# Fitting a minibinder to a Ser/Thr phosphatase surface

The chemical problem at this site was a mixed surface, made largely of loops, where lysines and arginines lay beside hydrophobic side chains and exposed backbone. A binder had to cover the greasy parts without stranding the polar groups. The target was a serine/threonine protein phosphatase, possibly just one domain of it, and the binder was an 86-residue helical miniprotein.

Target sequence: MQEAKNTARSLVRLGYDGLVYKTFRGHMAKERFEHEVRVLNYLQKQGCTFVPRVVETIPEDLFLVTTNCGKRVERLTEDKLRQIYAELEQYGVRHEDPYTRNVTYDLKLGRFCLIDFEFATILEQPDIGPPPPPPDPADQGPRGW

Starting binder: QEAFASFLDPEQIRALKQMSSVDLQQLLEFLEADGDGEFFFASAAAAADDDDEDRELARAYIEKLKAVIKEILLERREKELRERQQ

Predicted complex (target, then binder):
């Protein structure tokens, strides 16, 4: 199993089975876990195919298993970012962290995908979920809005 | 290779043709950086095992995808040059 992300807020590992294993920890970890699962399940019900699908959860461990949406891209134009994040909103979800770092490319789908929904807004239920973090200065790259 | 389109889903070809040349070039560079197919095995649920045959299929697919992108970019450049001659 390969480590993809290891921060104070989460550990993300890639399995050779093609699945993503995410453990939530740190500030508001339970709320972030519950909300990401809620948003992903909502998007699946709406028919959105370019996001992770929930495969398994272990709530007592704040442990989430999803499908893999591909490797993170390094660069996209601002127009392409806006297009991808606007497409998500057609399924009733605003991402709330609309940067290149949350965009992947899935070879099997042949398209760009979006990940990391712990702060996303379900537009018909806008008051549910943890508050988004303050803007991070390291995230001053292009925004897709 | 004139049959490149026969190796990709028609919907994928249409999506590529709708992308800007800048984004196509950025995607091409992204795919070229994954020369041994690690992108496919790290990011996709294709073969869960470490089978050399599955890796070779992934490399072949990535090479076909890169070839289609290069062909689209070349056709656009040739069309641009022809229009400039008019």
């Amino acid at each position: 199993m390969q480590e993809a992300k290891n921060t104070a807020r989460s550990l993300v590992r890639l399995g050779y089975d093609g699945l993503v294993y995410k453990t939530f920890r740190g500030h508001m970890a339970k709320e972030r876990f519950e909300h990401e699962v809620r948003v992903l399940n909502y998007l699946q019900k709406q028919g959105c195919t370019f996001v992770p699908r929930v495969v398994e959860t272990i709530p007592e461990d704040l442990f989430l298993v999803t499908t893999n949406c591909g490797k993170r891209v390094e660069r996209l134009t601002e127009d392409k970012l806006r297009q991808i994040y606007a497409e998500l909103e057609q399924y009733g979800v605003r991402h709330e962290d609309p940067y290149t770092r949350n965009v992947t490319y899935d070879l099997k789908l042949g398209r760009f995908c979006l990940i990391d929904f712990e702060f996303a807004t379900i537009l018909e239920q806008p008051d549910i979920g943890p508050p988004p973090p303050p803007p991070d200065p390291a995230d001053q790259g292009p925004r897709g809005w | 290779q004139e049959a490149f389109a026969s190796f990709l889903d028609p919907e994928q070809i249409r999506a590529l043709k709708q992308m800007s040349s800048v984004d196509l070039q950025q995607l091409l560079e992204f795919l070229e950086a994954d020369g041994d197919g690690e992108f496919f095995f790290a990011s996709a649920a294709a073969a869960a095992d470490d089978d050399d045959e599955d890796r070779e299929l992934a490399r072949a697919y990535i090479e076909k995808l890169k070839a289609v992108i290069k062909e689209i970019l070349l056709e656009r450049r040739e069309k641009e040059l022809r229009e400039r001659q008019q």

Every structure and binding outcome here is a prediction, with no affinity measurement behind it. Each design was made from the incumbent, the best binder so far, and its swaps were carried forward only if it took over. Residues belong to the binder unless marked as the target's.

## The central helix and its flanks

The first design was V22A/L31F/A42S. On helix 3, V22 rested on target T77 and L31 grazed target L107, while loop residue A42 brushed target N68. It was predicted to bind worse. No reliable binding mode emerged, leaving the cause unclear.

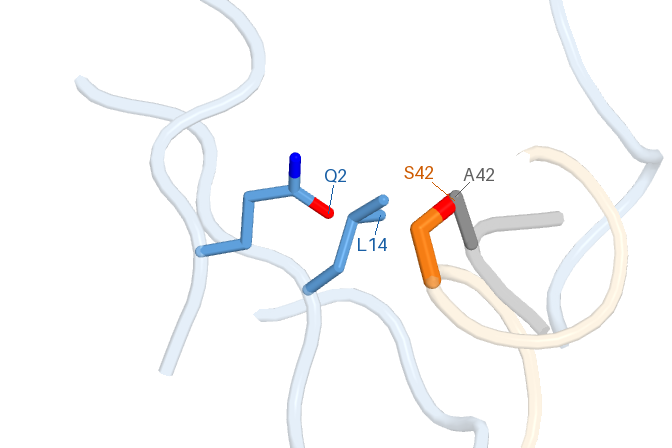
A42S near target Q2 and L14, with the old side chain gray, the new one orange and target residues blue. Each close-up shows one of several predicted models, with close polar atoms joined by dashes; some don't hold up in repeat predictions, and the text doesn't count them.

Q12H changed a helix 2 glutamine that lay against target G110 and hydrogen-bonded to the backbone of target K108. This lone swap was predicted to be helpful and gave a new incumbent. Histidine kept the packing but lost the bond, and S43 gave up some contacts. Meanwhile F39, F40 and A46 gained target L14, K71 and D17 respectively, so the benefit may have been indirect.

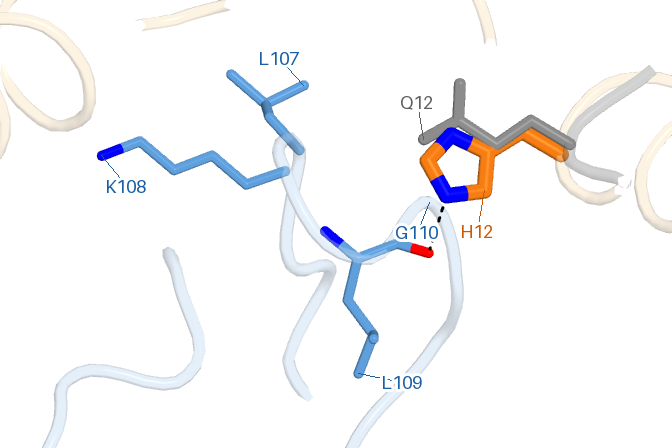
Q12H beside target L107, K108, L109 and G110.

In L27I/S43H/Y61I, the outgoing leucine sat on target Y105, the helix 4 serine bonded to target N68, and the helix 5 tyrosine both touched target L107 and bonded to its backbone. The design came out far behind in the prediction, without a dependable pose. Isoleucine cannot make tyrosine's hydrogen bond, which was one possible cost.

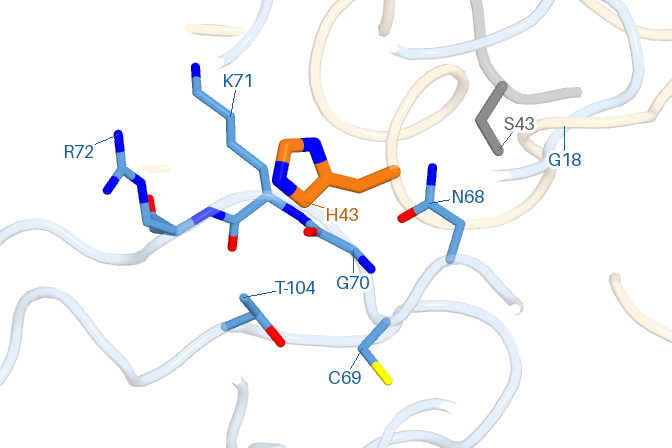
S43H overlaid on the earlier pose, near target N68, G70 and K71.

A3S/L16I/A46P altered light contacts from A3 to target K108 and from L16 to target Y105, plus the packing of A46 on target Y16 and D17. Predicted binding was weaker. None of the new residues held a steady contact, and proline may have distorted helix 4.

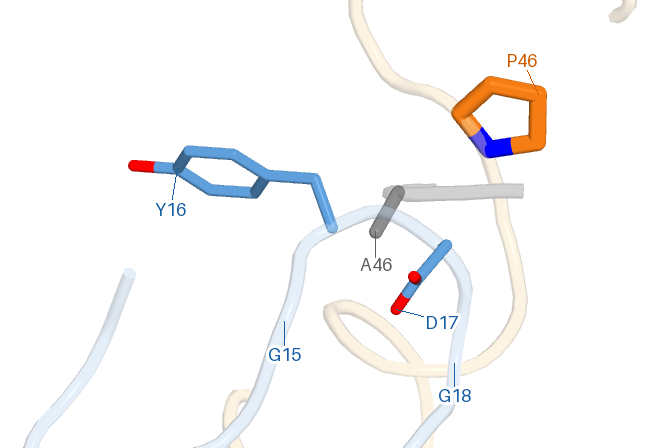
A46P near target G15, Y16, D17 and G18.

A46G removed only the methyl group from that same contact with target Y16 and D17. It was predicted to be harmless, but was not kept. Glycine just grazed target D17, suggesting that the alanine's packing mattered little.

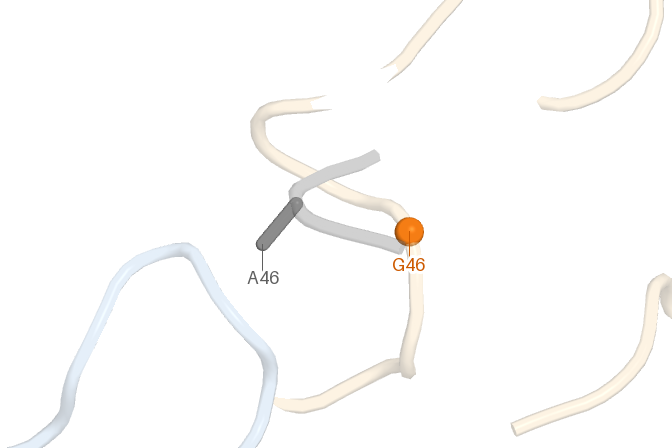
A46G, with the old binder overlaid on the new pose.

## Around target T77, K71 and R75

H12Q/L16F/D23S restored glutamine beside target G110, enlarged the leucine near target Y105 and shortened D23. That helix 3 aspartate had hydrogen-bonded to both backbone and side chain of target T77 and touched target K80. The design was predicted to bind far worse and could not be placed confidently. Besides undoing the histidine's gain, it probably weakened the grip on target T77.

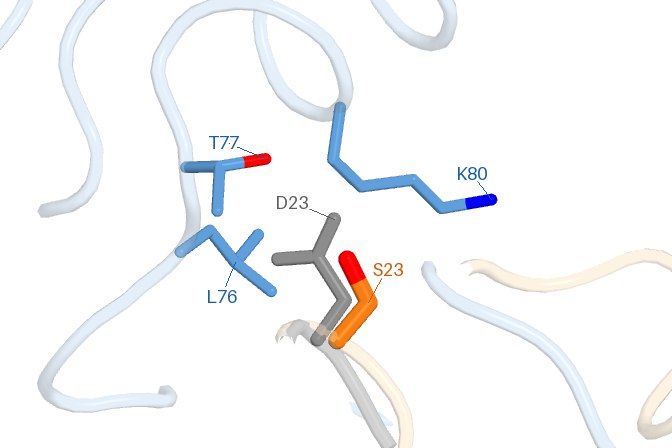
D23S overlaid on the earlier pose, with target L76, T77 and K80.

Next came L31M/F40Y/S43D. L31 had skimmed target L107, loop residue F40 had leaned on target K71 and L107, and S43 had bonded to target N68. The set came out behind in the prediction. M31 reached target Y105, but Y40 held no stable contact and D43 scarcely met target N68, losses that apparently outweighed the gains.

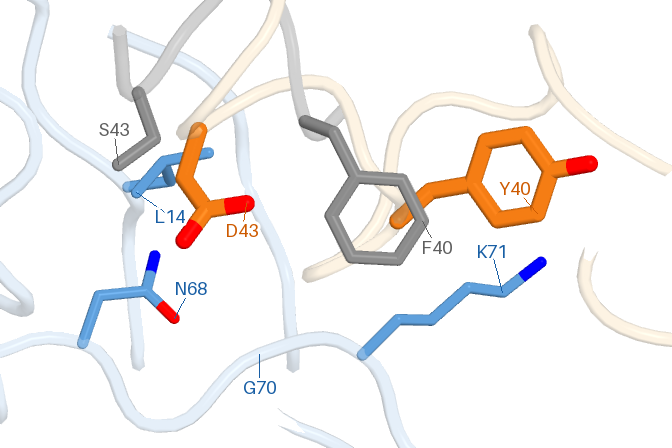
F40Y/S43D near target L14, N68, G70 and K71, with the old binder overlaid on the new pose.

E2M/A3S/D23P changed two helix 1 residues at target K108, one bonding through its backbone and one just touching, along with the aspartate at target T77. It was predicted to be very harmful, and no trustworthy pose remained. Proline seemed the likeliest culprit, since it lacks aspartate's hydrogen-bonding side chain.

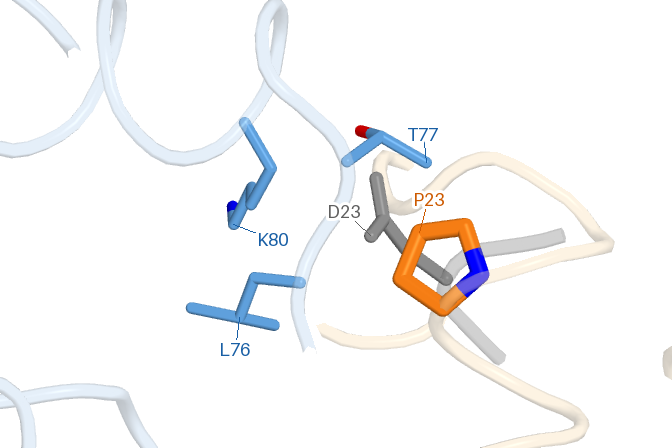
D23P overlaid on the earlier pose, beside target L76, T77 and K80.

V22I/E29K/I62V involved the packing of V22 on target T77, the salt bridge from E29 to target R75, and the helix 5 contact of I62 with target L107. The prediction was about level, so the incumbent stayed. I22 kept its contact, K29 let go and V62 barely reached. That salt bridge therefore looked dispensable, unless isoleucine compensated.

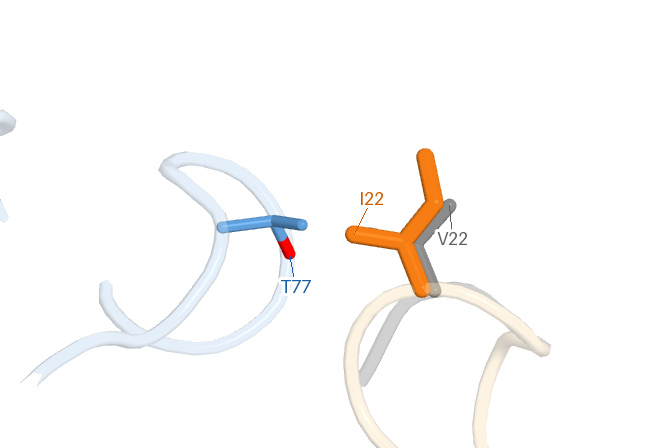
V22I against target T77.

D23P/L27I/A46G revisited the residues facing target T77, Y105 and Y16/D17, in that order. Binding was predicted to be much weaker, with no convincing placement. Since A46G alone had been neutral, suspicion fell on the two helix 3 swaps.

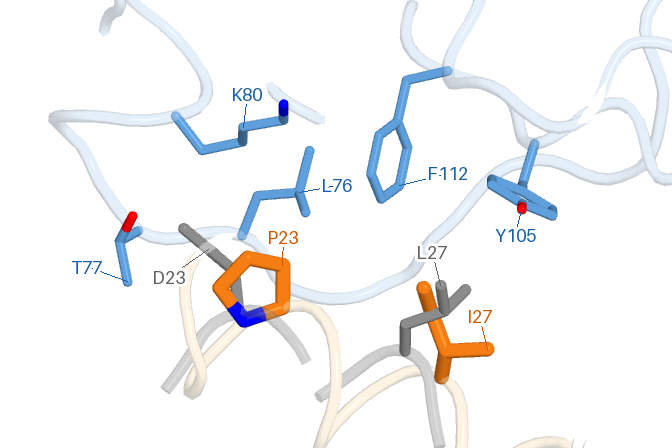
D23P/L27I overlaid on the earlier pose, near target T77, K80, Y105 and F112.

Q26D/D51P/R76N replaced a helix 3 glutamine lying against target R75 and two helix 5 residues with no lasting target contact. It came out ahead in the prediction, and all three swaps were carried forward. D26 kept the packing and added a salt bridge to target R75, while P51 and N76 made no steady contact. Charge pairing was the simplest explanation, though it was never tested alone.

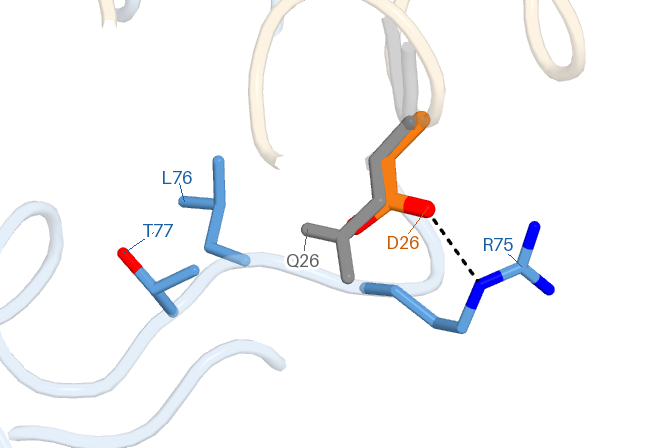
Q26D with target R75, L76 and T77.

## The patch at target Y105 and L107

In L27F/L31A/A46V, the two leucines had met target Y105 and, faintly, target L107, while the alanine had touched target Y16 and D17. The combination was predicted to bind far worse, and its pose was uncertain. Shrinking position 31 may not have made room for a ring one helical turn away.

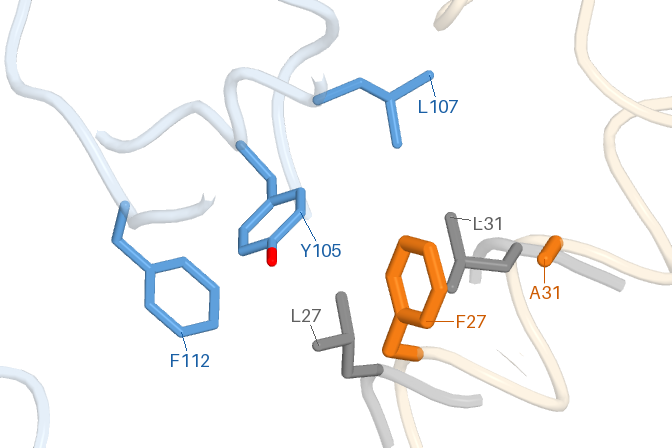
L27F/L31A overlaid on the earlier pose, with target Y105, L107 and F112.

L27Y/A42F/I62L changed the leucine on target Y105, the alanine skirting target G15, Y16 and G18, and the isoleucine on target L107. It fell far behind in the prediction, with no reliable complex. Isoleucine, phenylalanine and tyrosine at position 27 had now all accompanied large losses, hinting that leucine's shape mattered, although other swaps were always present.

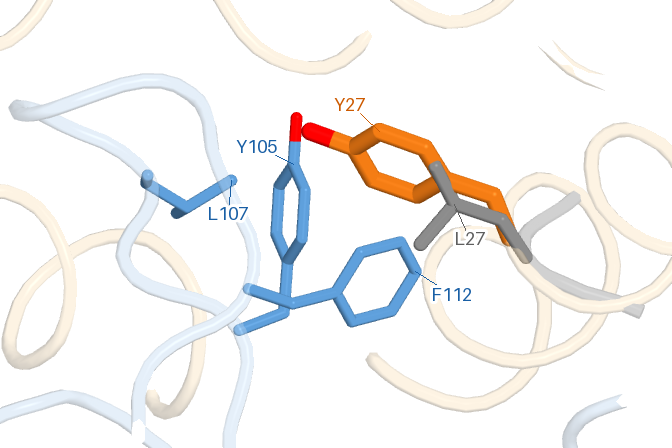
L27Y overlaid on the earlier pose, near target Y105, L107 and F112.

E2D/A44V/Y61V replaced E2 and A44, whose backbones bonded to target K108, and the tyrosine at target L107. These swaps together were predicted to be very harmful, leaving no clear binding mode. Like isoleucine earlier, valine at position 61 offered neither ring nor hydroxyl, which plausibly contributed.

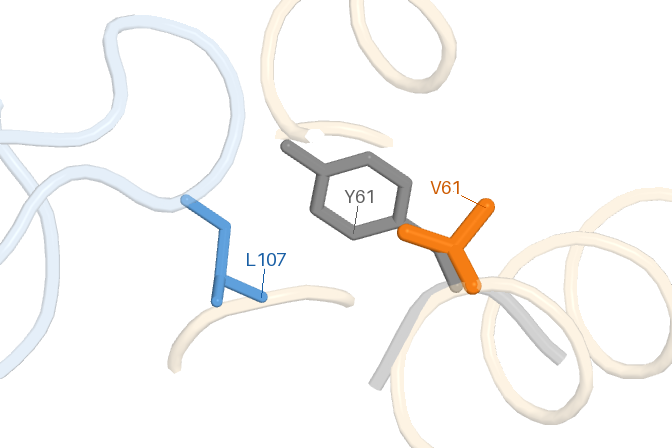
Y61V overlaid on the earlier pose, beside target L107.

## Target K71 and the stretch from K108 to F112

In A15N/F30L/A42G, A15 on helix 2 had no steady partner, F30 on helix 3 covered target K71, R72 and V73, and A42 brushed target G15, Y16 and G18. The design was predicted to bind more tightly and became the incumbent. The pose shifted: N15 bonded to the backbone of target G110, L30 retained target K71 and V73, and G42 grazed target K108. H12 gained bonds to the backbone of target K108 and L109, while E2 and F4 lost contacts. Better pairing of helix 2 with the target backbone may explain the gain, but no swap was isolated.

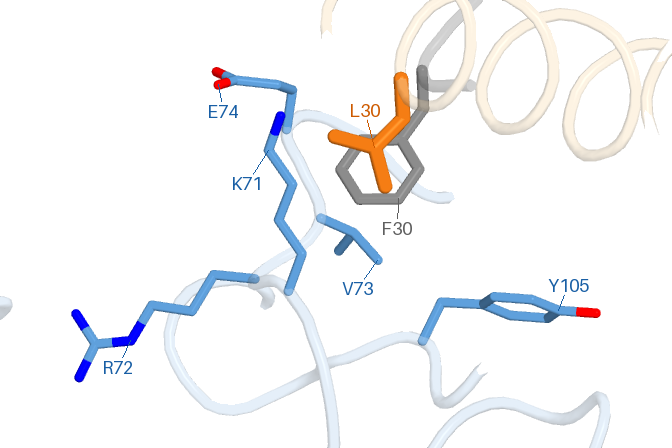
F30L among target K71, R72, V73, E74 and Y105.

L16Y/L30D/F39W altered the leucine near target Y105, the leucine on target K71 and V73, and a loop phenylalanine nestled against target K71, Y105 and L107. Predicted binding was far worse, with no credible pose. A charge in place of hydrophobic packing, or crowding by the larger rings, could have been responsible.

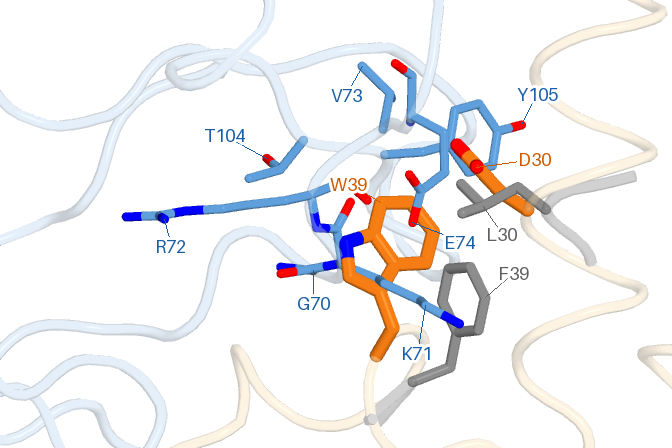
L30D/F39W overlaid on the earlier pose, near target K71, V73 and Y105.

L30E/E38R/D50Y changed the same L30, the loop glutamate salt-bridged to target K71, and an unengaged loop aspartate. It came out far behind in the prediction. In a shifted pose, E30 paired with target K71 but left target V73, R38 only brushed target Y16, and D34 lost its own bridge to target K71. The new ion pair apparently could not repay the lost packing and bridges.

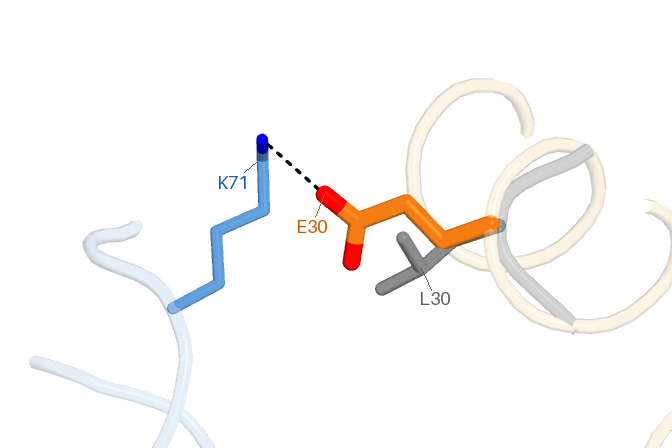
L30E beside target K71, with the old binder overlaid on the new pose.

M19L/S43L/D54Q replaced a loop methionine resting on target F112 and two residues, on helices 4 and 5, that by then had no steady contact. It was predicted to bind better and was kept. L19 touched target K80 as well as F112, L43 settled against target L107 and K108, and Q54 bonded to the backbone of target Y16. H12 traded its bonds to the target backbone for one to target Y105. Each swap added contact, so the benefit may have been shared.

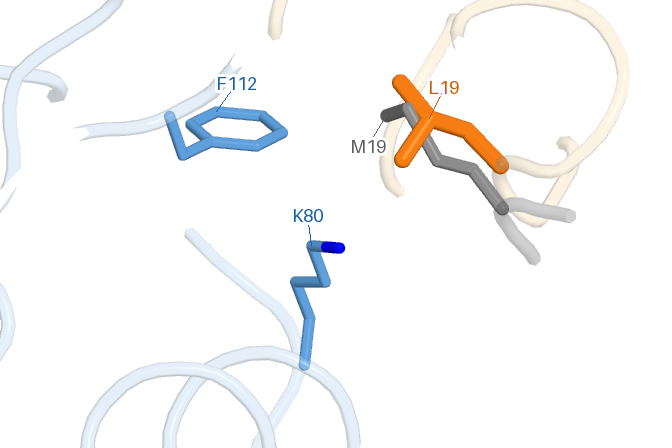
M19L with target K80 and F112.

## The whole interface

That design was the overall best, carrying Q12H/A15N/M19L/Q26D/F30L/A42G/S43L/D51P/D54Q/R76N. It was predicted to bind far better than the start, with a confidently modelled interface.

Final binder: QEAFASFLDPEHIRNLKQLSSVDLQDLLELLEADGDGEFFFGLAAAAADDPDEQRELARAYIEKLKAVIKEILLENREKELRERQQ

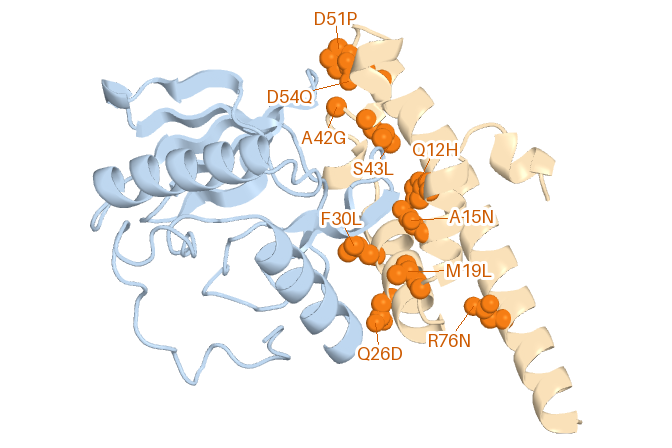
The final complex, with the target pale blue, the binder pale orange and side chains that differ from the start as orange spheres.

The predictions favored a helix 3 that combined acids with moderately sized hydrophobic residues: aspartate at 23 for target T77, aspartate at 26 for target R75, leucine at 27 on target Y105, and leucine at 30 on target K71 and V73. Acids at 34 and 38 flanked target K71, while F39, L43, Y61 and I62 gathered around target L107, and L19 covered target F112. Histidine at 12 was the only gain shown by a single swap, and neutral amides at 15 and 54 suited the exposed target backbone.

The predictions disfavored designs that replaced D23 or L27, put a small branched residue at 61, or placed an acid at 30, though all of that evidence came from combined swaps. They tolerated glycine at 46 and, in one combination, loss of the E29 salt bridge. On this basic surface, they favored adding negative charge where it preserved the existing packing.